# Reshaping a nanobody against a Galdieria globin

Our target was a globin domain-containing protein from Galdieria, or possibly one domain of it. The site was a mostly helical surface, mixing acidic and nonpolar side chains, beside a loop near the N-terminus.

The target's sequence: MVRQVLNSEEIQLVQQSWSKVEDRQHLIGEAFYHLLFETYPSLKPLFRSDMEKQKKLLVNMVDKGVKLLSDTDKLEIALYNLGKRHRKYGVKEEHFPYVGETLLKVLKQFLGDELDEKSLNAWEAIYQYWVVFMLDGMK

The starting nanobody's sequence: QVQLVESGGGLVQAGGSLRLSCAASGFTFSLRVVYWYRQAPGKEREWVAAISFIRSRKEYADSVKGRFTISRDNAKNTVYLQMNSLKPEDTAVYYCYVRGRKFYWGQGTQVTVSA

The predicted pose of the binder on its target:
């Protein structure tokens, strides 16, 4: 039997864990770029725009991506179009693994033991889903 | 077009080692979770190992943990499965697999472990 690309348990785990940090999204944006540049200092010059704007854009994209998991047809269209926009602005696909790693580490910082191994695996599967459809739009 | 090609299978004595490769064309592994599955004669496909594109995350089935190691070489667009301390029950066709807009499977490579 062919497995579904995403299953309802993965979606629920991601939505449940994201809901627990919903009121702290601005702090997640701050922690994300702090950790990204601490871990990958060579990336810092690539983010020359207003960092407050960048922090808001990141968390808004994550929030939208999580909330649209309930409607995968709309999500896939939105991700494809987001990918087309990222291509126009020169976003490089080689950065997606660093972004994903950093996002998971930040979520673990905020949630601790509430983000168990099953939830971490669900977040990784969801992130790959996002990247796969964005990459199709970036071509 | 997307294509996954496994190689490295063969006949080996129990206790021996083999290294399987899965090479991709038409897309890159650097942005995919890559899975190894196996299928023994008369049995269903079973999951063996996974490697995320976030490299710190590797997972293994209990039956192979400690004996098999999954790894990735993004420059060669290839994922590997190092199989040590092989047992006859490891005999199977081994497949690599990725999720995308649909499910992509390789053709498989036969591993036969003799007593």
């Amino acid at each position: 039997m062919v497995r579904q690309v995403l299953n309802s348990e993965e979606i629920q785990l991601v939505q449940q864990s994201w809901s627990k940090v919903e009121d702290r999204q601005h702090l997640i944006g701050e922690a994300f770029y702090h950790l990204l540049f601490e871990t990958y200092p060579s990336l810092k010059p690539l983010f020359r725009s207003d960092m407050e704007k960048q922090k808001k854009l990141l968390v808004n994209m994550v929030d939208k991506g999580v909330k649209l998991l309930s409607d995968t047809d709309k999500l896939e269209i939105a991700l494809y179009n987001l990918g087309k926009r990222h291509r126009k602005y020169g976003v490089k696909e080689e950065h997606f693994p660093y972004v994903g790693e950093t996002l998971l580490k930040v979520l673990k910082q905020f949630l601790g033991d509430e983000l168990d191994e099953k939830s971490l695996n669900a977040w990784e599967a969801i992130y790959q889903y996002w990247v796969v459809f964005m990459l199709d739009g970036m071509k | 077009q997307v294509q996954l090609v496994e190689s490295g299978g063969g006949l080996v004595q129990a206790g021996g080692s083999l290294r399987l490769s899965c090479a991709a064309s038409g897309f890159t592994f650097s942005l995919r979770v890559v899975y190894w599955y196996r299928q023994a004669p008369g049995k269903e496909r079973e999951w063996v190992a996974a490697i995320s594109f976030i490299r710190s995350r590797k997972e293994y089935a209990d039956s192979v943990k400690g004996r098999f190691t999954i790894s990735r070489d993004n420059a060669k667009n290839t994922v590997y499965l190092q199989m040590n301390s092989l047992k006859p029950e490891d005999t199977a066709v081994y497949y690599c697999y990725v999720r995308g807009r649909k499910f992509y499977w390789g053709q498989g490579t036969q591993v036969t472990v003799s007593a």

Every structure and binding effect here was predicted by computation, and none was measured in a laboratory. Residues are numbered sequentially along each chain, without an antibody numbering scheme. Each mutant was built on the best design so far, the incumbent. Swapped residues always belong to the binder, and their contact partners to the target.

## Around the three binding loops

We began with glutamine in place of Glu59, which sat near the like-charged Glu117, and glycine in place of Arg99, which bonded to Val5, Glu10 and Gln128. The predicted effect was a wash. Gln59 found no steady partner and Gly99 only grazed Gln4. Relief of repulsion may have offset the lost bonds.

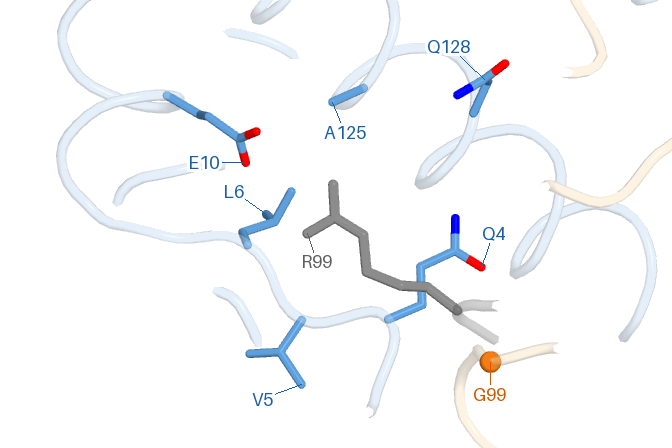
Glycine in place of Arg99 near Val5, Glu10 and Gln128, with the old side chain gray, the new orange and target residues blue. Only one of the repeated predictions is pictured each time, with dashes for its possible hydrogen bonds; the description keeps to bonds found in a majority of the models.

Next came glutamine in place of Leu31, which lay against Glu93, Pro97, Val131 and Leu135, and tyrosine in place of Ser52, which hydrogen-bonded to Glu124. Modelled binding was on par with the incumbent's. Gln31 hydrogen-bonded to Glu93's backbone and Tyr52 rested on Glu124 and Gln128, apparently an even trade.

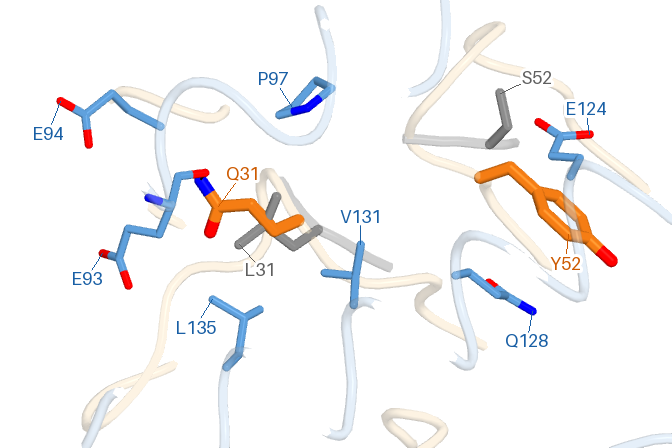
Glutamine in place of Leu31 and tyrosine in place of Ser52, near Glu93, Pro97, Glu124 and Gln128.

Another mutant had lysine in place of Leu31, on that largely nonpolar patch, and tryptophan in place of Arg101, which touched Phe133 and formed a salt bridge with Asp136. Against the incumbent, its predicted binding was inferior. No reliable pose emerged, though a charge on the patch or the missing salt bridge could have been responsible.

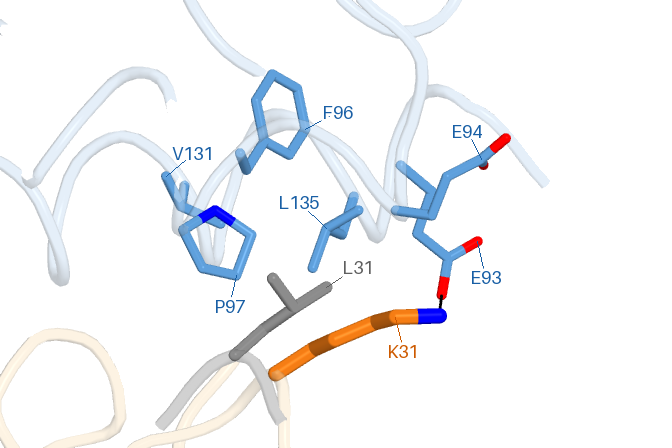
Lysine in place of Leu31, near Pro97, Val131 and Leu135.

## CDR2 and the helical face

We then had asparagine in place of Leu31, Pro97's neighbor, and arginine in place of Phe53, which packed against Pro97, Tyr127 and Gln128. Computed binding moved downward. The pose was uncertain, perhaps because both swaps put polar groups where nonpolar ones had packed.

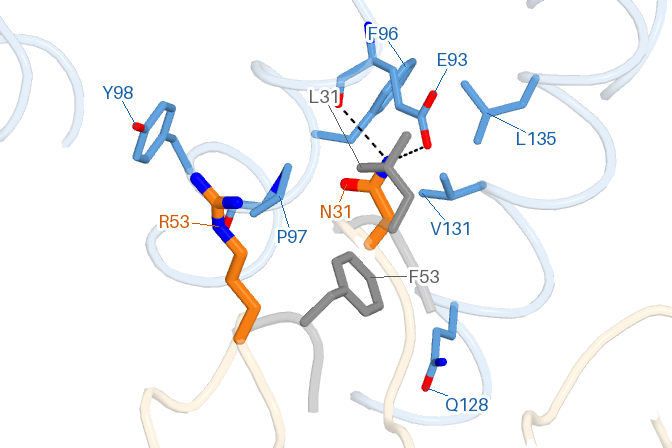
Asparagine in place of Leu31 and arginine in place of Phe53, near Pro97, Gln128 and Val131.

Aspartate in place of Ser52, Glu124's hydrogen-bond partner, came with valine in place of Ile54, which touched Gly100, Leu104 and Glu124. This mutant was predicted to bind more weakly than the incumbent. It could not be placed with confidence. Aspartate might have repelled Glu124, and valine might have been too short.

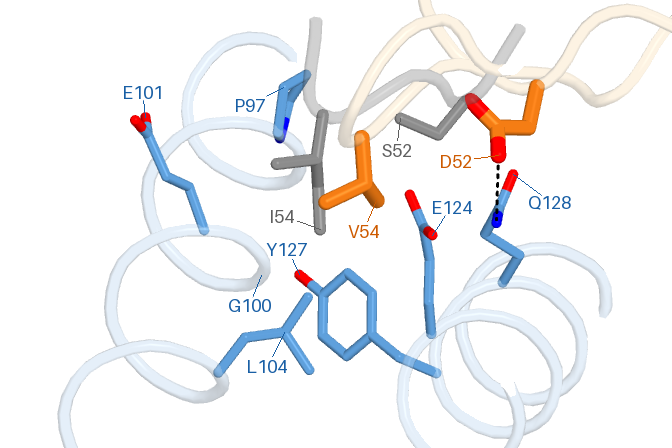
Aspartate in place of Ser52 and valine in place of Ile54, near Gly100, Leu104 and Glu124.

Leucine in place of Phe53, alone, removed the ring from Pro97, Tyr127 and Gln128. The prediction was a probable impairment, with no dependable pose. Since leucine is also hydrophobic, the ring's size or flat shape seemed to matter.

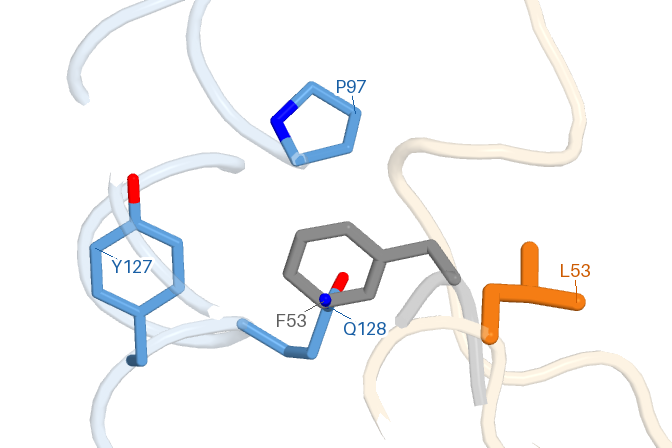
Leucine in place of Phe53, near Pro97, Tyr127 and Gln128.

Methionine in place of that same Phe53 was paired with glutamine in place of Phe103, which lay along the target from Val2 to Val5. Modelled binding was weaker than the incumbent's. The pose was again unresolved, consistent with a need for the ring at 53, though the swaps could not be separated.

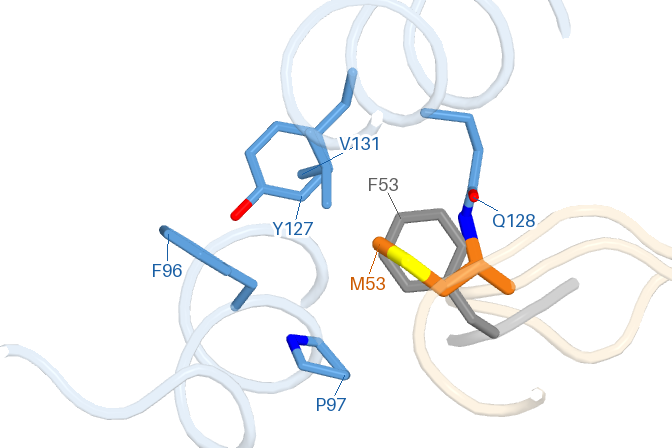
Methionine in place of Phe53, near Pro97, Tyr127 and Gln128.

Then came lysine in place of Ser52, beside Glu124, and glutamate in place of Phe103, on the N-terminal stretch. Predicted binding was indistinguishable from the incumbent's. Glu103 held no lasting contact, suggesting that this ring was dispensable. Lys52 leaned on Glu124, perhaps compensating for the salt bridge that the binder's Arg57 lost there.

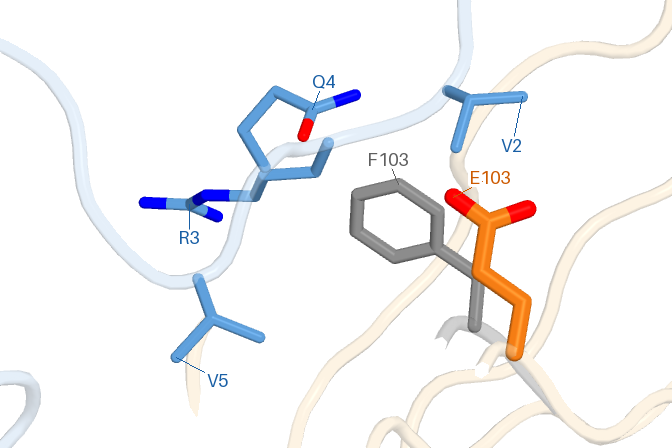
Glutamate in place of Phe103, near Val2, Arg3, Gln4 and Val5.

Glycine in place of Ser52 gave up the hydroxyl bonded to Glu124, while leucine in place of Ile54 changed the branching against Gly100 and Leu104. Computed binding moved upward, and this mutant became the incumbent. The pose shifted. Gly52 scarcely reached Gln128, but Leu54 kept isoleucine's partners and added Pro97, Glu101, Tyr127 and Gln128. Leucine probably fitted better between the helices, possibly with room made by glycine.

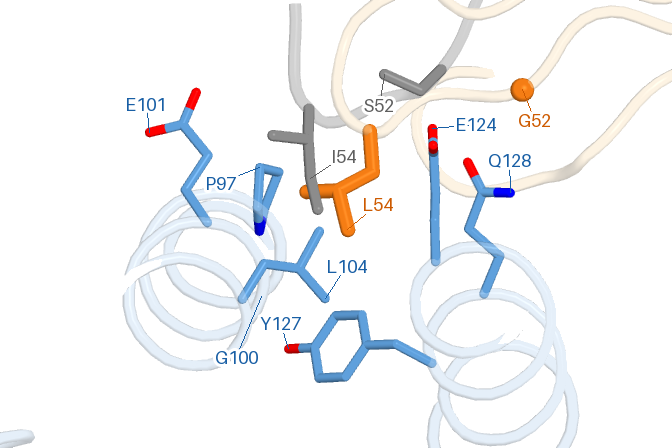
Glycine in place of Ser52 and leucine in place of Ile54, near Pro97, Gly100, Leu104 and Glu124.

On that background we tried leucine in place of Phe53, now against Gln128 and Val131, and serine in place of Arg101, which touched Tyr80 and Asp136. This binder was predicted to bind far more weakly than the incumbent. No trustworthy pose was found. Leucine had already been costly alone, and losing arginine may have compounded it.

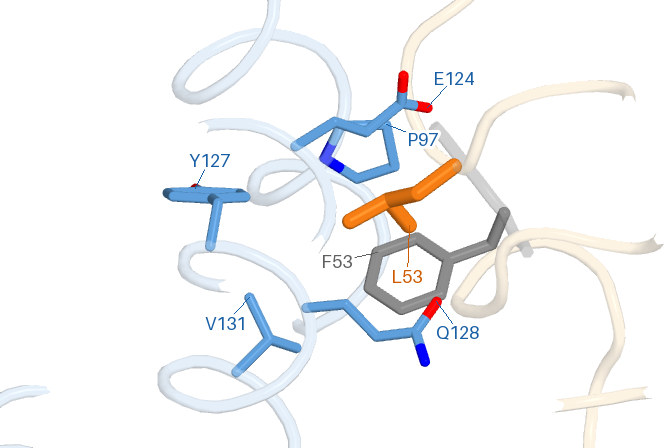
Leucine in place of Phe53, near Tyr127, Gln128 and Val131.

## The CDR1 and CDR3 flanks

Asparagine in place of the binder's Gly100 added a side chain where the loop had only brushed Val132, Phe133 and Asp136. The prediction was a probable improvement, and the swap was kept. Asn100 itself just grazed Val5 and Val132, but the pose shifted and the binder's Val33 regained contacts with Glu124 and Gln128. The benefit may have been indirect, through loop shape.

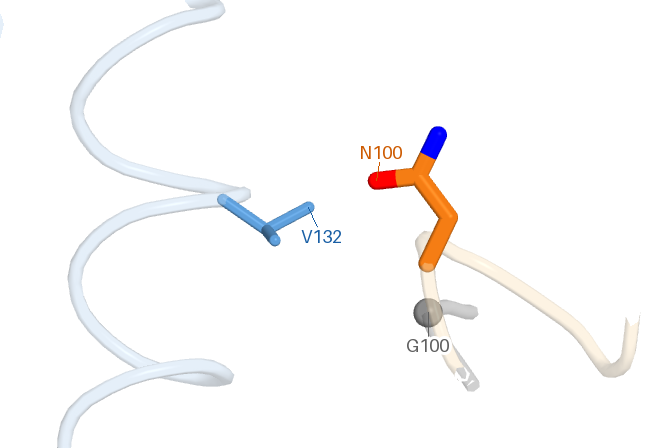
Asparagine in place of Gly100 near Val132, with the old binder laid onto the new pose.

Next were serine in place of Thr28, which hydrogen-bonded to Glu93, and serine in place of Arg32, which packed against Gln128. Modelled binding was stronger than the incumbent's, so both were carried forward. Ser28 kept the hydrogen bond, and Ser32 hardly touched Gln128. Shedding bulk perhaps let the loops settle, since the binder's Arg55 now reached Leu104, and its Asn100 and Arg101 packed against Val132.

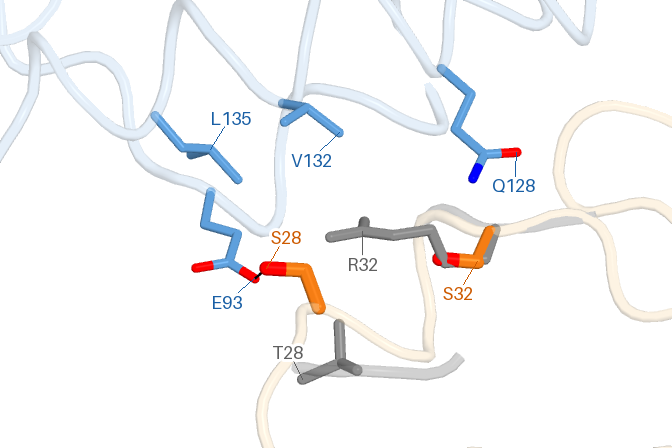
Serines in place of Thr28 and Arg32, near Glu93, Gln128 and Val132.

## The charged contacts and their neighbors

Threonine in place of Arg55 came with proline in place of Arg101. The former arginine had engaged Leu104, Leu120, Glu117 and Asn121, and the latter Val132, Phe133 and Asp136. Against the incumbent, predicted binding was far inferior, with no credible pose. Neither replacement could form a salt bridge, and proline may also have distorted CDR3.

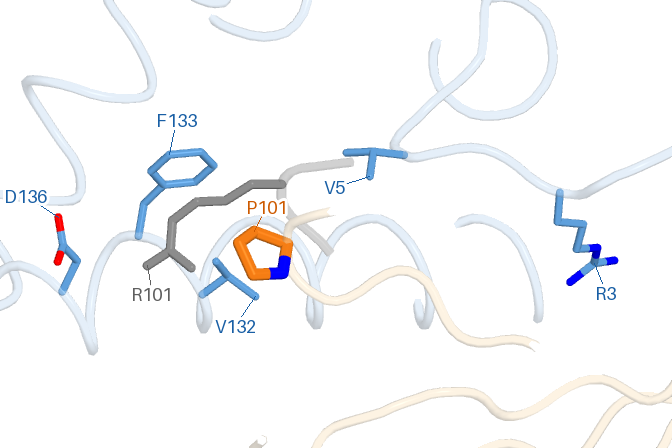
Proline in place of Arg101, near Val132, Phe133 and Asp136.

We then had isoleucine in place of Arg57, which hydrogen-bonded to Asn121 and paired with Glu124, and valine in place of Phe103, which rested on Val5. Computed binding moved downward. Ile57 only skimmed Glu117, as Val103 did Gln4 and Val5. The lost polar bonds at 57 were the likelier cause.

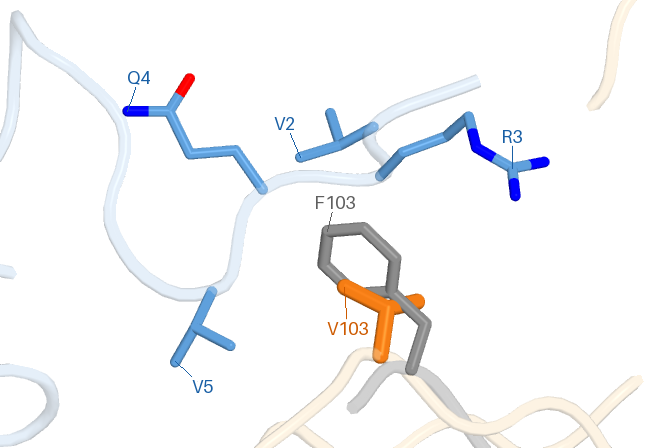
Valine in place of Phe103, near Gln4 and Val5.

Tyrosine in place of Arg101, Asp136's salt-bridge partner, was combined with tyrosine in place of Phe103, Val5's neighbor. This mutant was predicted to bind far more weakly than the incumbent. Tyr101 retained only Phe133, Tyr103 had no stable contact, and the binder's Ser28 let go of Glu93. Aromatic packing seemed a poor substitute for the charge at 101.

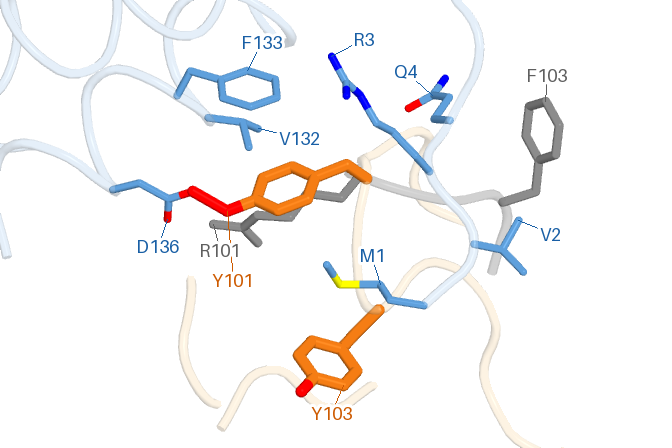
Tyrosines in place of Arg101 and Phe103, near Gln4, Phe133 and Asp136.

## Along the helices

Next came valine in place of Leu31, now touching Glu93 and Pro97, and asparagine in place of Phe103, still on Val5. The prediction was a probable improvement, making this the incumbent. Val31 sat against Pro97 and Val131, Asn103 only brushed Gln4 and Val5, and the binder's Leu54 and Arg55 picked up Glu101. Compact valine plausibly suited the nonpolar patch, but neither swap was tested alone.

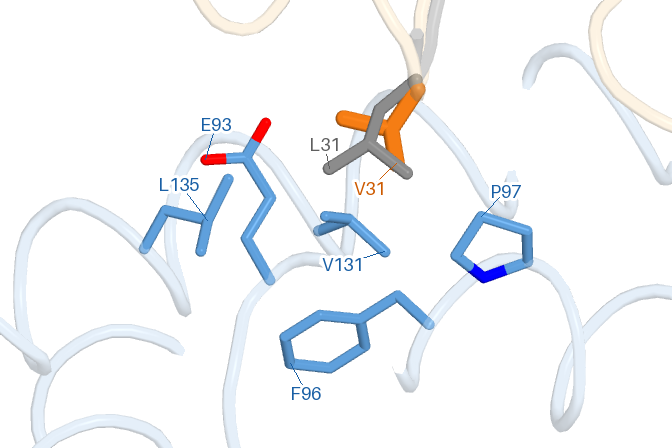
Valine in place of Leu31, near Pro97 and Val131.

Glutamine in place of Arg57 removed the charge from a residue bonded to Asn121 and Glu124. Modelled binding was far weaker than the incumbent's. Gln57 made no persistent contact, and the binder's Glu59 lost its hydrogen bond to Asn121. As with isoleucine, the shorter, neutral side chain apparently could not replace arginine's reach and charge.

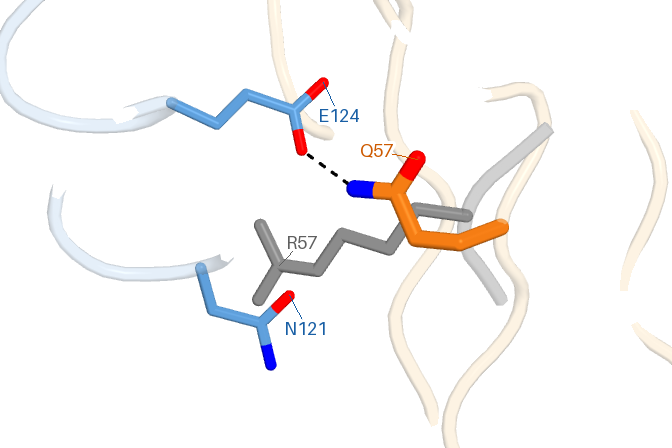
Glutamine in place of Arg57, near Asn121 and Glu124.

Phenylalanine in place of Leu54 put a ring where leucine had touched Pro97, Gly100, Glu101, Leu104 and Glu124. Against the incumbent, predicted binding was far inferior. Phe54 kept those neighbors but lost the backbone hydrogen bond to Glu124, and the binder's Arg55 lost Glu101, Leu104 and Glu117. The bulkier ring probably pushed the loop out of position.

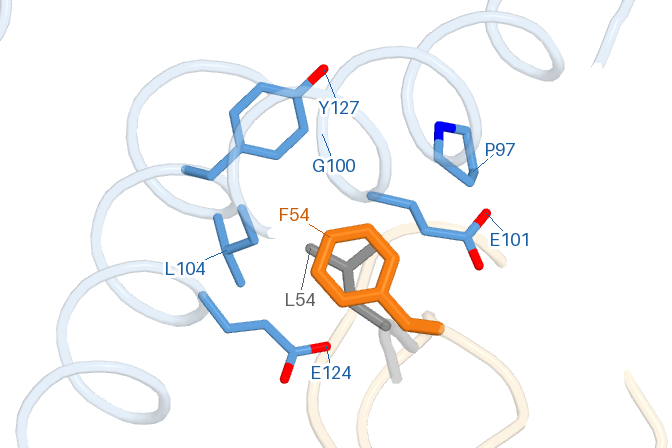
Phenylalanine in place of Leu54, near Pro97, Gly100, Leu104 and Glu124.

## The whole interface

The best design carried Ser28, Val31, Ser32, Gly52, Leu54, Asn100 and Asn103. It had a confidently modelled interface and was predicted to bind far better than the starting nanobody.

Its sequence: QVQLVESGGGLVQAGGSLRLSCAASGFSFSVSVVYWYRQAPGKEREWVAAIGFLRSRKEYADSVKGRFTISRDNAKNTVYLQMNSLKPEDTAVYYCYVRNRKNYWGQGTQVTVSA

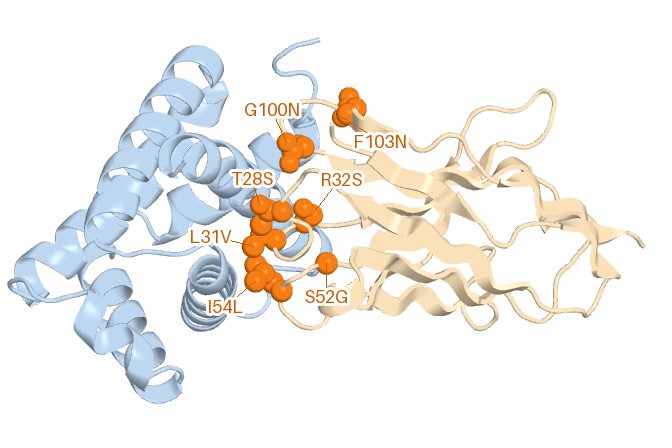
The final complex, with the target pale blue, the binder pale orange and side chains that differ from the start as orange spheres.

What did this target want? The predictions favored a closely fitted CDR2, with phenylalanine at binder position 53 against the target's Tyr127 and Gln128, and leucine at 54 against its Gly100 and Leu104. Around that core they favored arginines facing target acids: 57 to Glu124, 55 to Glu117 and 101 to Asp136, although only 57 was tested alone.

Elsewhere on the binder, they favored asparagine at 100 and, on the evidence of paired swaps, valine at 31 and small residues at 28, 32 and 52. Position 103 did not need a ring. The predictions argued against removing the ring at 53, adding one at 54 or neutralizing those arginines, and more tentatively against an acid at 52, beside the target's Glu124.